Interviewer: What chemical problem does this site pose?

Designer: It is mostly loops, mixing exposed hydrophobic side chains with glycines and charged groups. A binder must cover the greasy parts while satisfying the polar atoms between them.

Interviewer: The target is a DUF2846 domain-containing protein from Aquabacterium sp.: MRRLASRTDSGRIVVVRGQWGDLRGVAEPLLGGEPLQQMIPYSAFAVDVPAGRHQLSTGTDSTAATVDVAAGSVVAVELRRRLDTRDAYDVVPLGRQEAQTLMQGIRVLGLFDRTAPAAGGPRL

The starting binder is a nanobody, numbered sequentially: QVQLQESGGGLVQPGGSLTLSCAASGYTGNVLITGWFRQAPGKENEGVAAIIVYGSSKTYADSVKGRFTISRDNAKDTVYLRMNSLKPEDTAIYYCASIYETGTPNRYKDYWGQGTQVTVSS

The two are predicted to dock like this:
């Protein structure tokens, strides 16, 4: 997979699970319905994506949130646990300084690449 | 497979103390987080305290800071919650839960105990 080929037509989404008190289990964000990376409490990862609109969700009970990613940009979002359900998360945009604050003491799970055309078929 | 067993619950008067234990058996390596959660009747399950091996931290709910202490005995694969200055609002079923890293990198599983009742009443 060619990360360098995507830099002028791609952006980066940083997904953060840093809400205080959210200690339950693992959350698994989906990008266009495809699993990304399981997230333990107080963790984050980044994913490189084609510039454009992307849908993020956290399972069947979640409504997908649209994340607009400009070429060469970094967009941060938080998985914020809903108080009224056990397994649902909202995808909440983060400002730059808010994201930097949350990243202190956070386990970084990695940088992933979803910029290559899918070999296996259409997106959800 | 990991199994978690809580013990140490019971009835205690306000101002009293209890220590809960969470004994883990089965595969106990690669534990990342062990935490205590509680659920009172009619309320949502809430986090009480946790040990998080990354970041070298213990965390507590505001409602228990200064009164509860979480600790771990690695030799016994056991996590403790020492609860002092207990109040009626601490009455709940207390659950132990752990998150483990599997043999597959960045793949995790969580396990829950069956719970132990703590009742704080005159």
């Amino acid at each position: 997979m060619r990360r360098l080929a995507s830099r002028t037509d791609s952006g980066r989404i940083v997904v953060v699970r840093g809400q205080w008190g959210d200690l339950r289990g693992v959350a698994e964000p989906l990008l266009g319905g495809e699993p990304l990376q399981q997230m333990i409490p107080y963790s984050a990862f980044a994913v490189d994506v084609p510039a454009g609109r992307h849908q993020l969700s956290t399972g069947t009970d979640s409504t997908a949130a649209t994340v607009d990613v400009a070429a060469g940009s970094v967009v941060a979002v938080e998985l914020r646990r809903r108080l009224d359900t056990r397994d649902a998360y909202d995808v909440v945009p983060l400002g730059r300084q808010e994201a930097q604050t949350l990243m202190q003491g956070i386990r970084v799970l990695g940088l992933f690449d979803r910029t290559a055309p899918a070999a296996g078929g259409p997106r959800l | 497979q990991v199994q978690l067993q809580e013990s140490g619950g019971g009835l205690v008067q306000p101002g009293g103390s209890l220590t809960l234990s969470c004994a883990a058996s089965g595969y106990t390596g690669n534990v990342l987080i062990t935490g205590w959660f509680r659920q009172a009747p009619g309320k949502e399950n809430e986090g009480v305290a946790a040990i998080i091996v990354y970041g070298s931290s213990k965390t507590y709910a505001d409602s228990v800071k200064g009164r509860f202490t979480i600790s771990r005995d690695n030799a016994k694969d056991t996590v403790y919650l020492r609860m002092n200055s207990l109040k009626p609002e601490d009455t709940a079923i207390y659950y132990c839960a752990s998150i483990y890293e599997t043999g597959t990198p960045n793949r995790y599983k969580d396990y829950w105990g069956q719970g132990t009742q703590v009742t704080v009443s005159s």

Designer: The structures are models, and every binding effect is a prediction drawn from them. Each mutant is compared with the parent, the best design so far.

Interviewer: How does Tyr54Phe, in the binder's CDR2, compare with the parent in affinity?

Designer: It is predicted to fall short. Tyr54 rests against target Ile40, Tyr42 and Arg107 and hydrogen-bonds to the Pro41 backbone. Phenylalanine lacks the hydroxyl, which may help steady this starting complex, and the mutant finds no reliable pose.

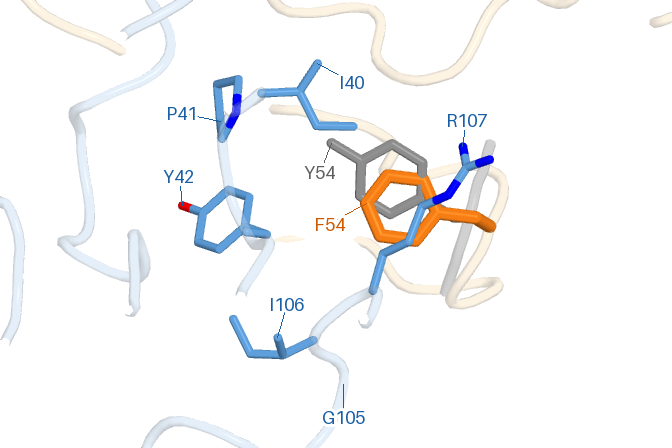
Tyr54Phe near target Ile40, Pro41, Tyr42 and Arg107, with the old side chain gray, the new one orange and the target blue. In every panel, a dashed line is a polar contact in that particular model; some don't hold up in repeat predictions, and the text doesn't count them.

Interviewer: What happens to binding with Ile33Val in CDR1 and Asp110His in CDR3?

Designer: It likely stays put. Valine still meets target Pro41, and histidine still meets Gly25. Elsewhere, binder Asn45 gains a backbone hydrogen bond to target Arg24, while Thr59 and Trp112 lose packing. Neither change is kept.

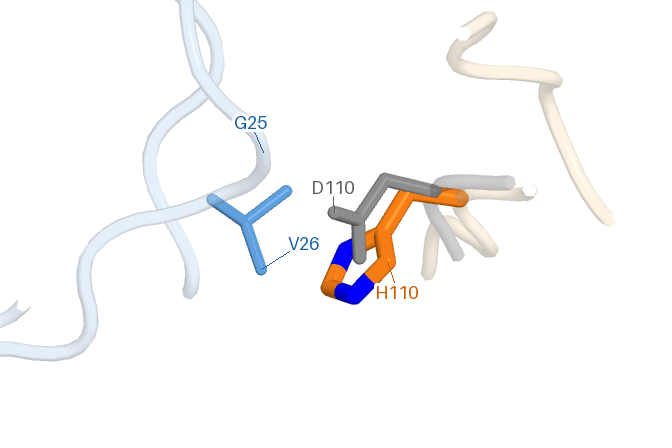
Asp110His beside target Gly25 and Val26.

Interviewer: Is Ile52Val, in CDR2, likely to harm binding?

Designer: No, it is likely neutral. The shorter side chain still reaches target Tyr42, so the extra carbon seems dispensable, although binder Thr59 loses touch with target Leu23. Ile52 stays.

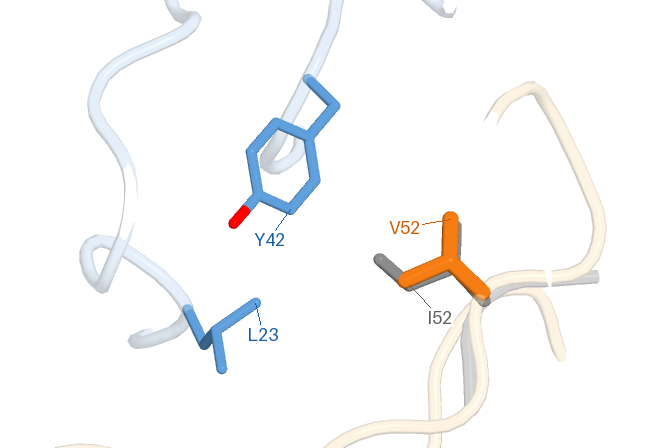
Ile52Val with target Leu23 and Tyr42.

Interviewer: How does Tyr54Asp with Ile99Gln compare?

Designer: It is predicted to bind less well, with no dependable pose. Binder Ile99, in CDR3, lies against target Gly25 and Pro41. Both changes put polar groups where hydrophobic ones packed, and either could be responsible.

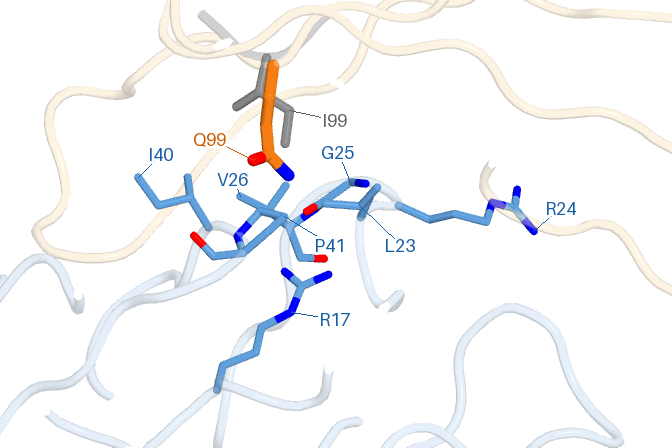
Ile99Gln laid onto the parent's pose, near target Arg24, Gly25 and Pro41.

Interviewer: What do Arg107Tyr and Tyr108Ser, in the binder's CDR3, do to binding?

Designer: It likely goes down, and the placement becomes uncertain. Binder Arg107 only grazes target Glu28 and Gln38, whereas Tyr108 packs against Gln38 and Ile40. Losing that ring is a plausible cause, but the changes come together.

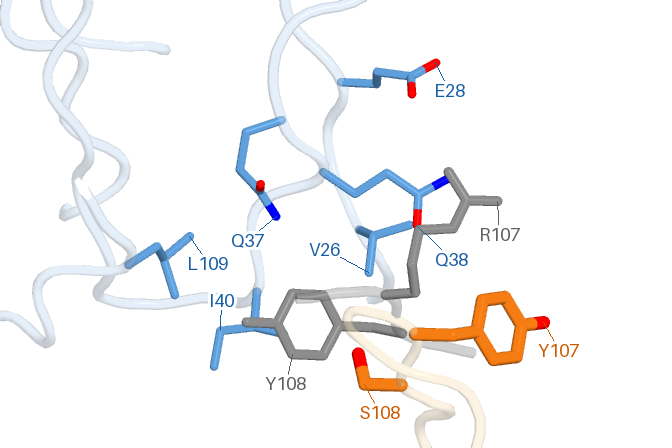
Tyr108Ser and Arg107Tyr near target Glu28, Gln38 and Ile40.

Interviewer: Is Leu32Ile, in CDR1, likely to hurt when paired with Tyr54Phe?

Designer: Yes, the pair is likely harmful, with no trustworthy pose. Binder Leu32 merely brushes target Ile40 and Arg107. Tyr54Phe alone already fares poorly in this parent, so we learn little about isoleucine.

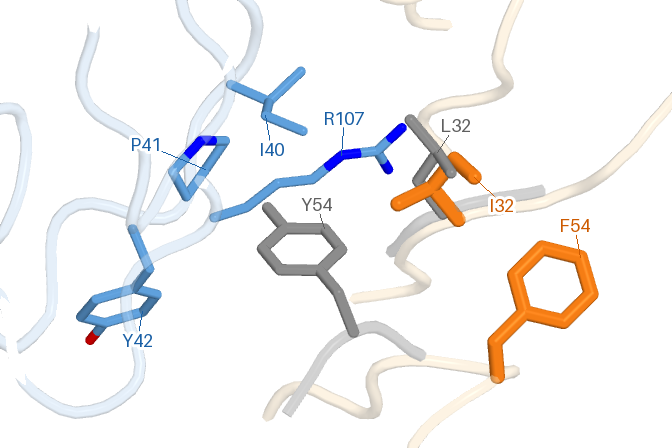
Tyr54Phe and Leu32Ile laid onto the parent's pose, near target Ile40, Pro41, Tyr42 and Arg107.

Interviewer: How does the CDR2 pair Ser57Arg and Thr59Phe measure up?

Designer: It is predicted to outperform the parent by a wide margin. Ser57 has no lasting contact, but arginine reaches target Tyr42. Phe59 gives up threonine's hydrogen bond to target Trp20 and covers Trp20, Gly21 and Leu23, while binder Asn45 leaves Arg24. Burying more hydrophobic surface probably helps, though I cannot divide the credit. Both changes enter the parent.

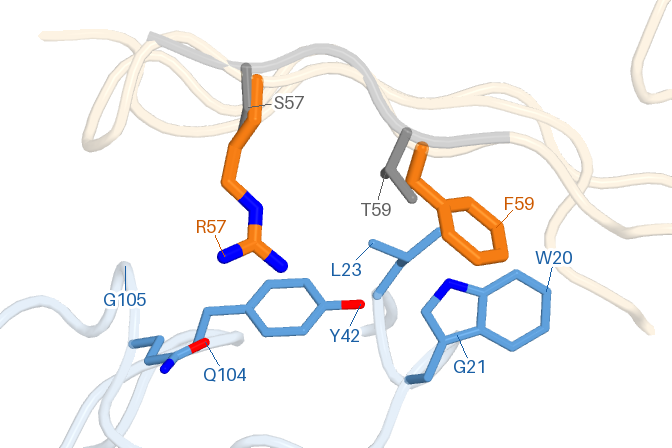
Thr59Phe and Ser57Arg with target Trp20, Gly21, Leu23 and Tyr42.

Interviewer: What happens to binding with Leu32Val?

Designer: It likely holds steady. Either side chain touches target Ile40, although binder Tyr54 loses its packing against Pro41 in the mutant. Leucine stays.

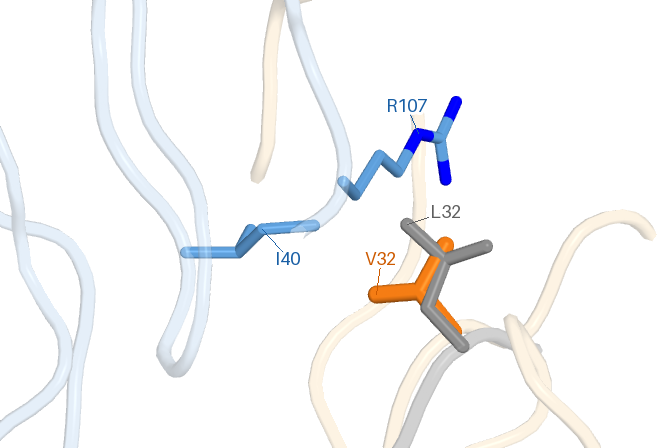
Leu32Val near target Ile40 and Arg107.

Interviewer: Is Tyr108Phe likely to be harmful?

Designer: No, it is likely beneficial. The ring keeps target Val26, Gln38 and Ile40 and adds Leu109, and its backbone still hydrogen-bonds to Gln38. Binder Asn106 gains a hydrogen bond to target Arg107, while Leu32 leaves Ile40. These largely hydrophobic surroundings may suit a ring without a hydroxyl. Phe108 joins the parent.

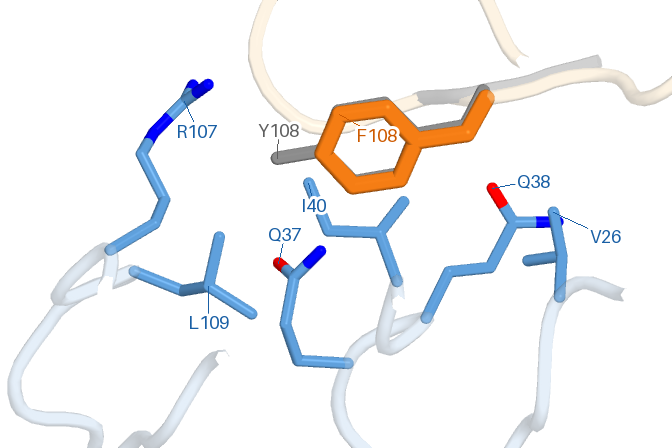
Tyr108Phe among target Val26, Gln38, Ile40 and Leu109.

Interviewer: How does Arg57Leu with Phe108His compare?

Designer: It is predicted to fall far short, with no settled pose. In this parent, binder Arg57 only skims target Tyr42 and Gln104 through Ile106, while Phe108 is well packed. I suspect the smaller, more polar histidine, but leucine may contribute.

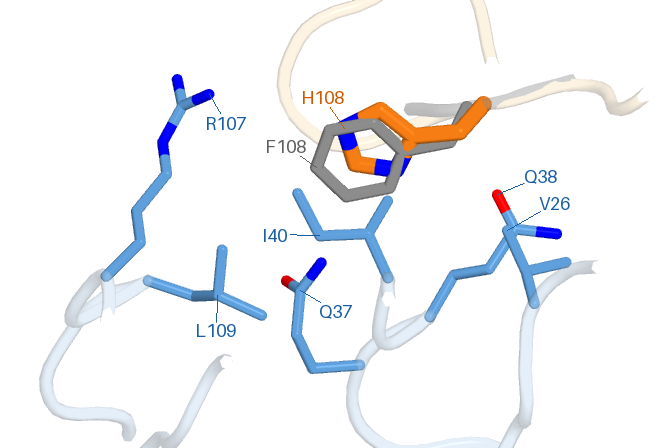
Phe108His among target Val26, Gln38, Ile40 and Leu109.

Interviewer: What does Tyr54Trp do to binding?

Designer: It likely drops sharply. Tryptophan keeps target Ile40, Tyr42 and Arg107, but loses Pro41 and hydrogen-bonds to the Gly105 backbone instead. Binder Asn106 loses its hold on target Gln37 and Arg107. Despite new contacts elsewhere, the larger ring seems to disturb the fit as far away as CDR3.

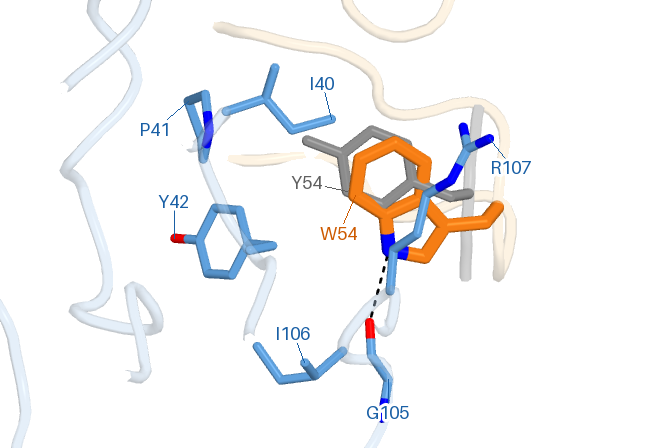
Tyr54Trp near target Ile40, Pro41, Tyr42, Gly105 and Arg107.

Interviewer: Is Asp110Thr likely to hurt?

Designer: Yes, it likely weakens binding. Aspartate hardly reaches target Gly25, and threonine makes only glancing contact with Gly25 and Val26. Framework Phe37 loses target Arg24, but the local contacts explain little.

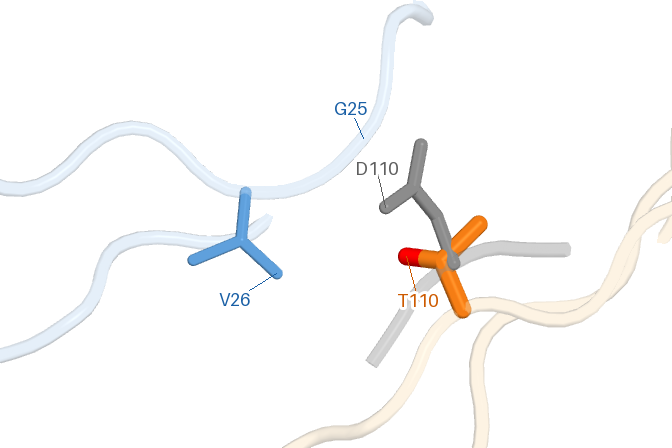
Asp110Thr beside target Gly25 and Val26.

Interviewer: Where does Tyr54Phe with Phe59Met stand against the parent?

Designer: Below it in predicted affinity. Phe54 loses the packing and hydrogen bond with target Pro41. Met59 keeps Trp20 and picks up Tyr42, but abandons Gly21 and Leu23. Either loss could matter.

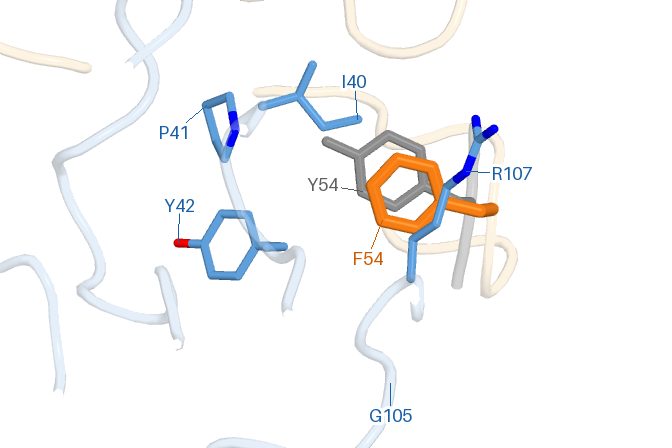
Tyr54Phe near target Ile40, Pro41, Tyr42 and Arg107.

Interviewer: What happens with Leu32Val now that the parent has Phe108?

Designer: Binding likely stays put again. Valine packs against target Ile40, which leucine only brushes here, and binder Phe108 trades packing on target Gln38 for Arg107. The change is not kept.

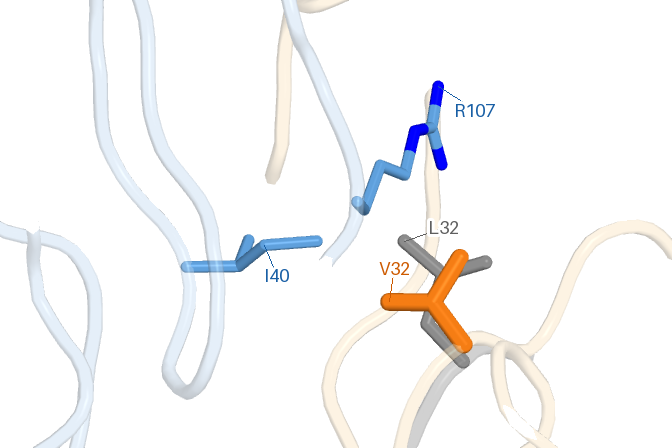
Leu32Val beside target Ile40 and Arg107.

Interviewer: Is Asp110Glu likely to be harmful?

Designer: No, it likely helps. With one more methylene, glutamate hydrogen-bonds to the backbone of target Gly25, and binder Ile99 gains contact with Arg24. The added reach apparently outweighs lying near target Asp87, which is also negative. Glu110 is carried forward.

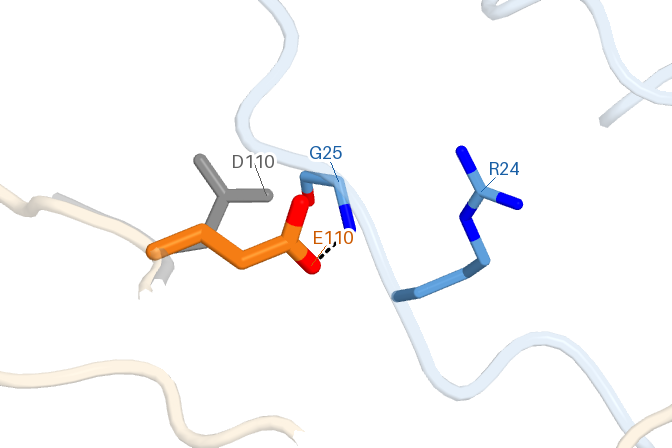
Asp110Glu beside target Arg24 and Gly25.

Interviewer: How does Tyr54Phe compare in this parent?

Designer: It is predicted to match it closely. The ring keeps target Ile40, Tyr42 and Arg107 but loses the hydrogen bond to Pro41, and binder Leu32 gains Ile40. The same change hurts the starting design, so the improved contacts elsewhere may make the hydroxyl less necessary. Tyr54 stays.

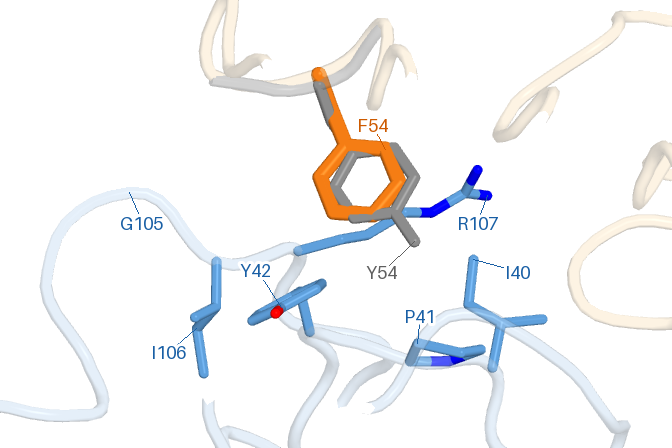
Tyr54Phe with target Ile40, Pro41, Tyr42 and Arg107.

Interviewer: Which design is best overall?

Designer: The one carrying Ser57Arg, Thr59Phe, Tyr108Phe and Asp110Glu. It has a confidently modeled interface and is predicted to bind far better than the start.

Its sequence is: QVQLQESGGGLVQPGGSLTLSCAASGYTGNVLITGWFRQAPGKENEGVAAIIVYGSRKFYADSVKGRFTISRDNAKDTVYLRMNSLKPEDTAIYYCASIYETGTPNRFKEYWGQGTQVTVSS

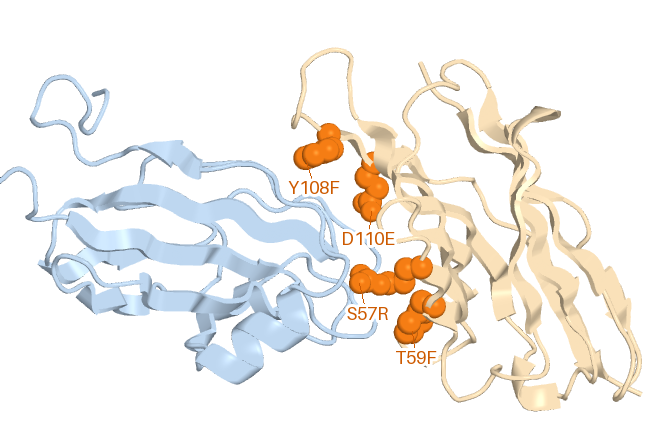
The final complex, with the target pale blue, the binder pale orange and the changed side chains as orange spheres.

Interviewer: What does this target want from a binder?

Designer: The predictions favor three aromatic anchors: Phe59 over target Trp20, Gly21 and Leu23; Tyr54 against Ile40, Tyr42 and Arg107; and Phe108 among Val26, Gln38, Ile40 and Leu109. Phe59 arrives together with Arg57, which in the final model meets target Tyr42 and hydrogen-bonds to the Gln104 backbone.

Around those rings, they favor polar groups that reach a partner. Binder Glu110 bonds to the target Gly25 backbone, and Asn106 to Gln37, Arg107 and Leu109. Binder Glu101 forms a salt bridge with target Arg107, and binder Arg107 with target Glu28. Valine is tolerated at binder positions 32, 33 and 52, without predicted gain.

The models argue against tryptophan at 54 and threonine at 110, and accept phenylalanine at 54 only in the final design. They also discourage replacing the three rings or Ile99 with polar or non-aromatic side chains, though that evidence comes entirely from paired changes.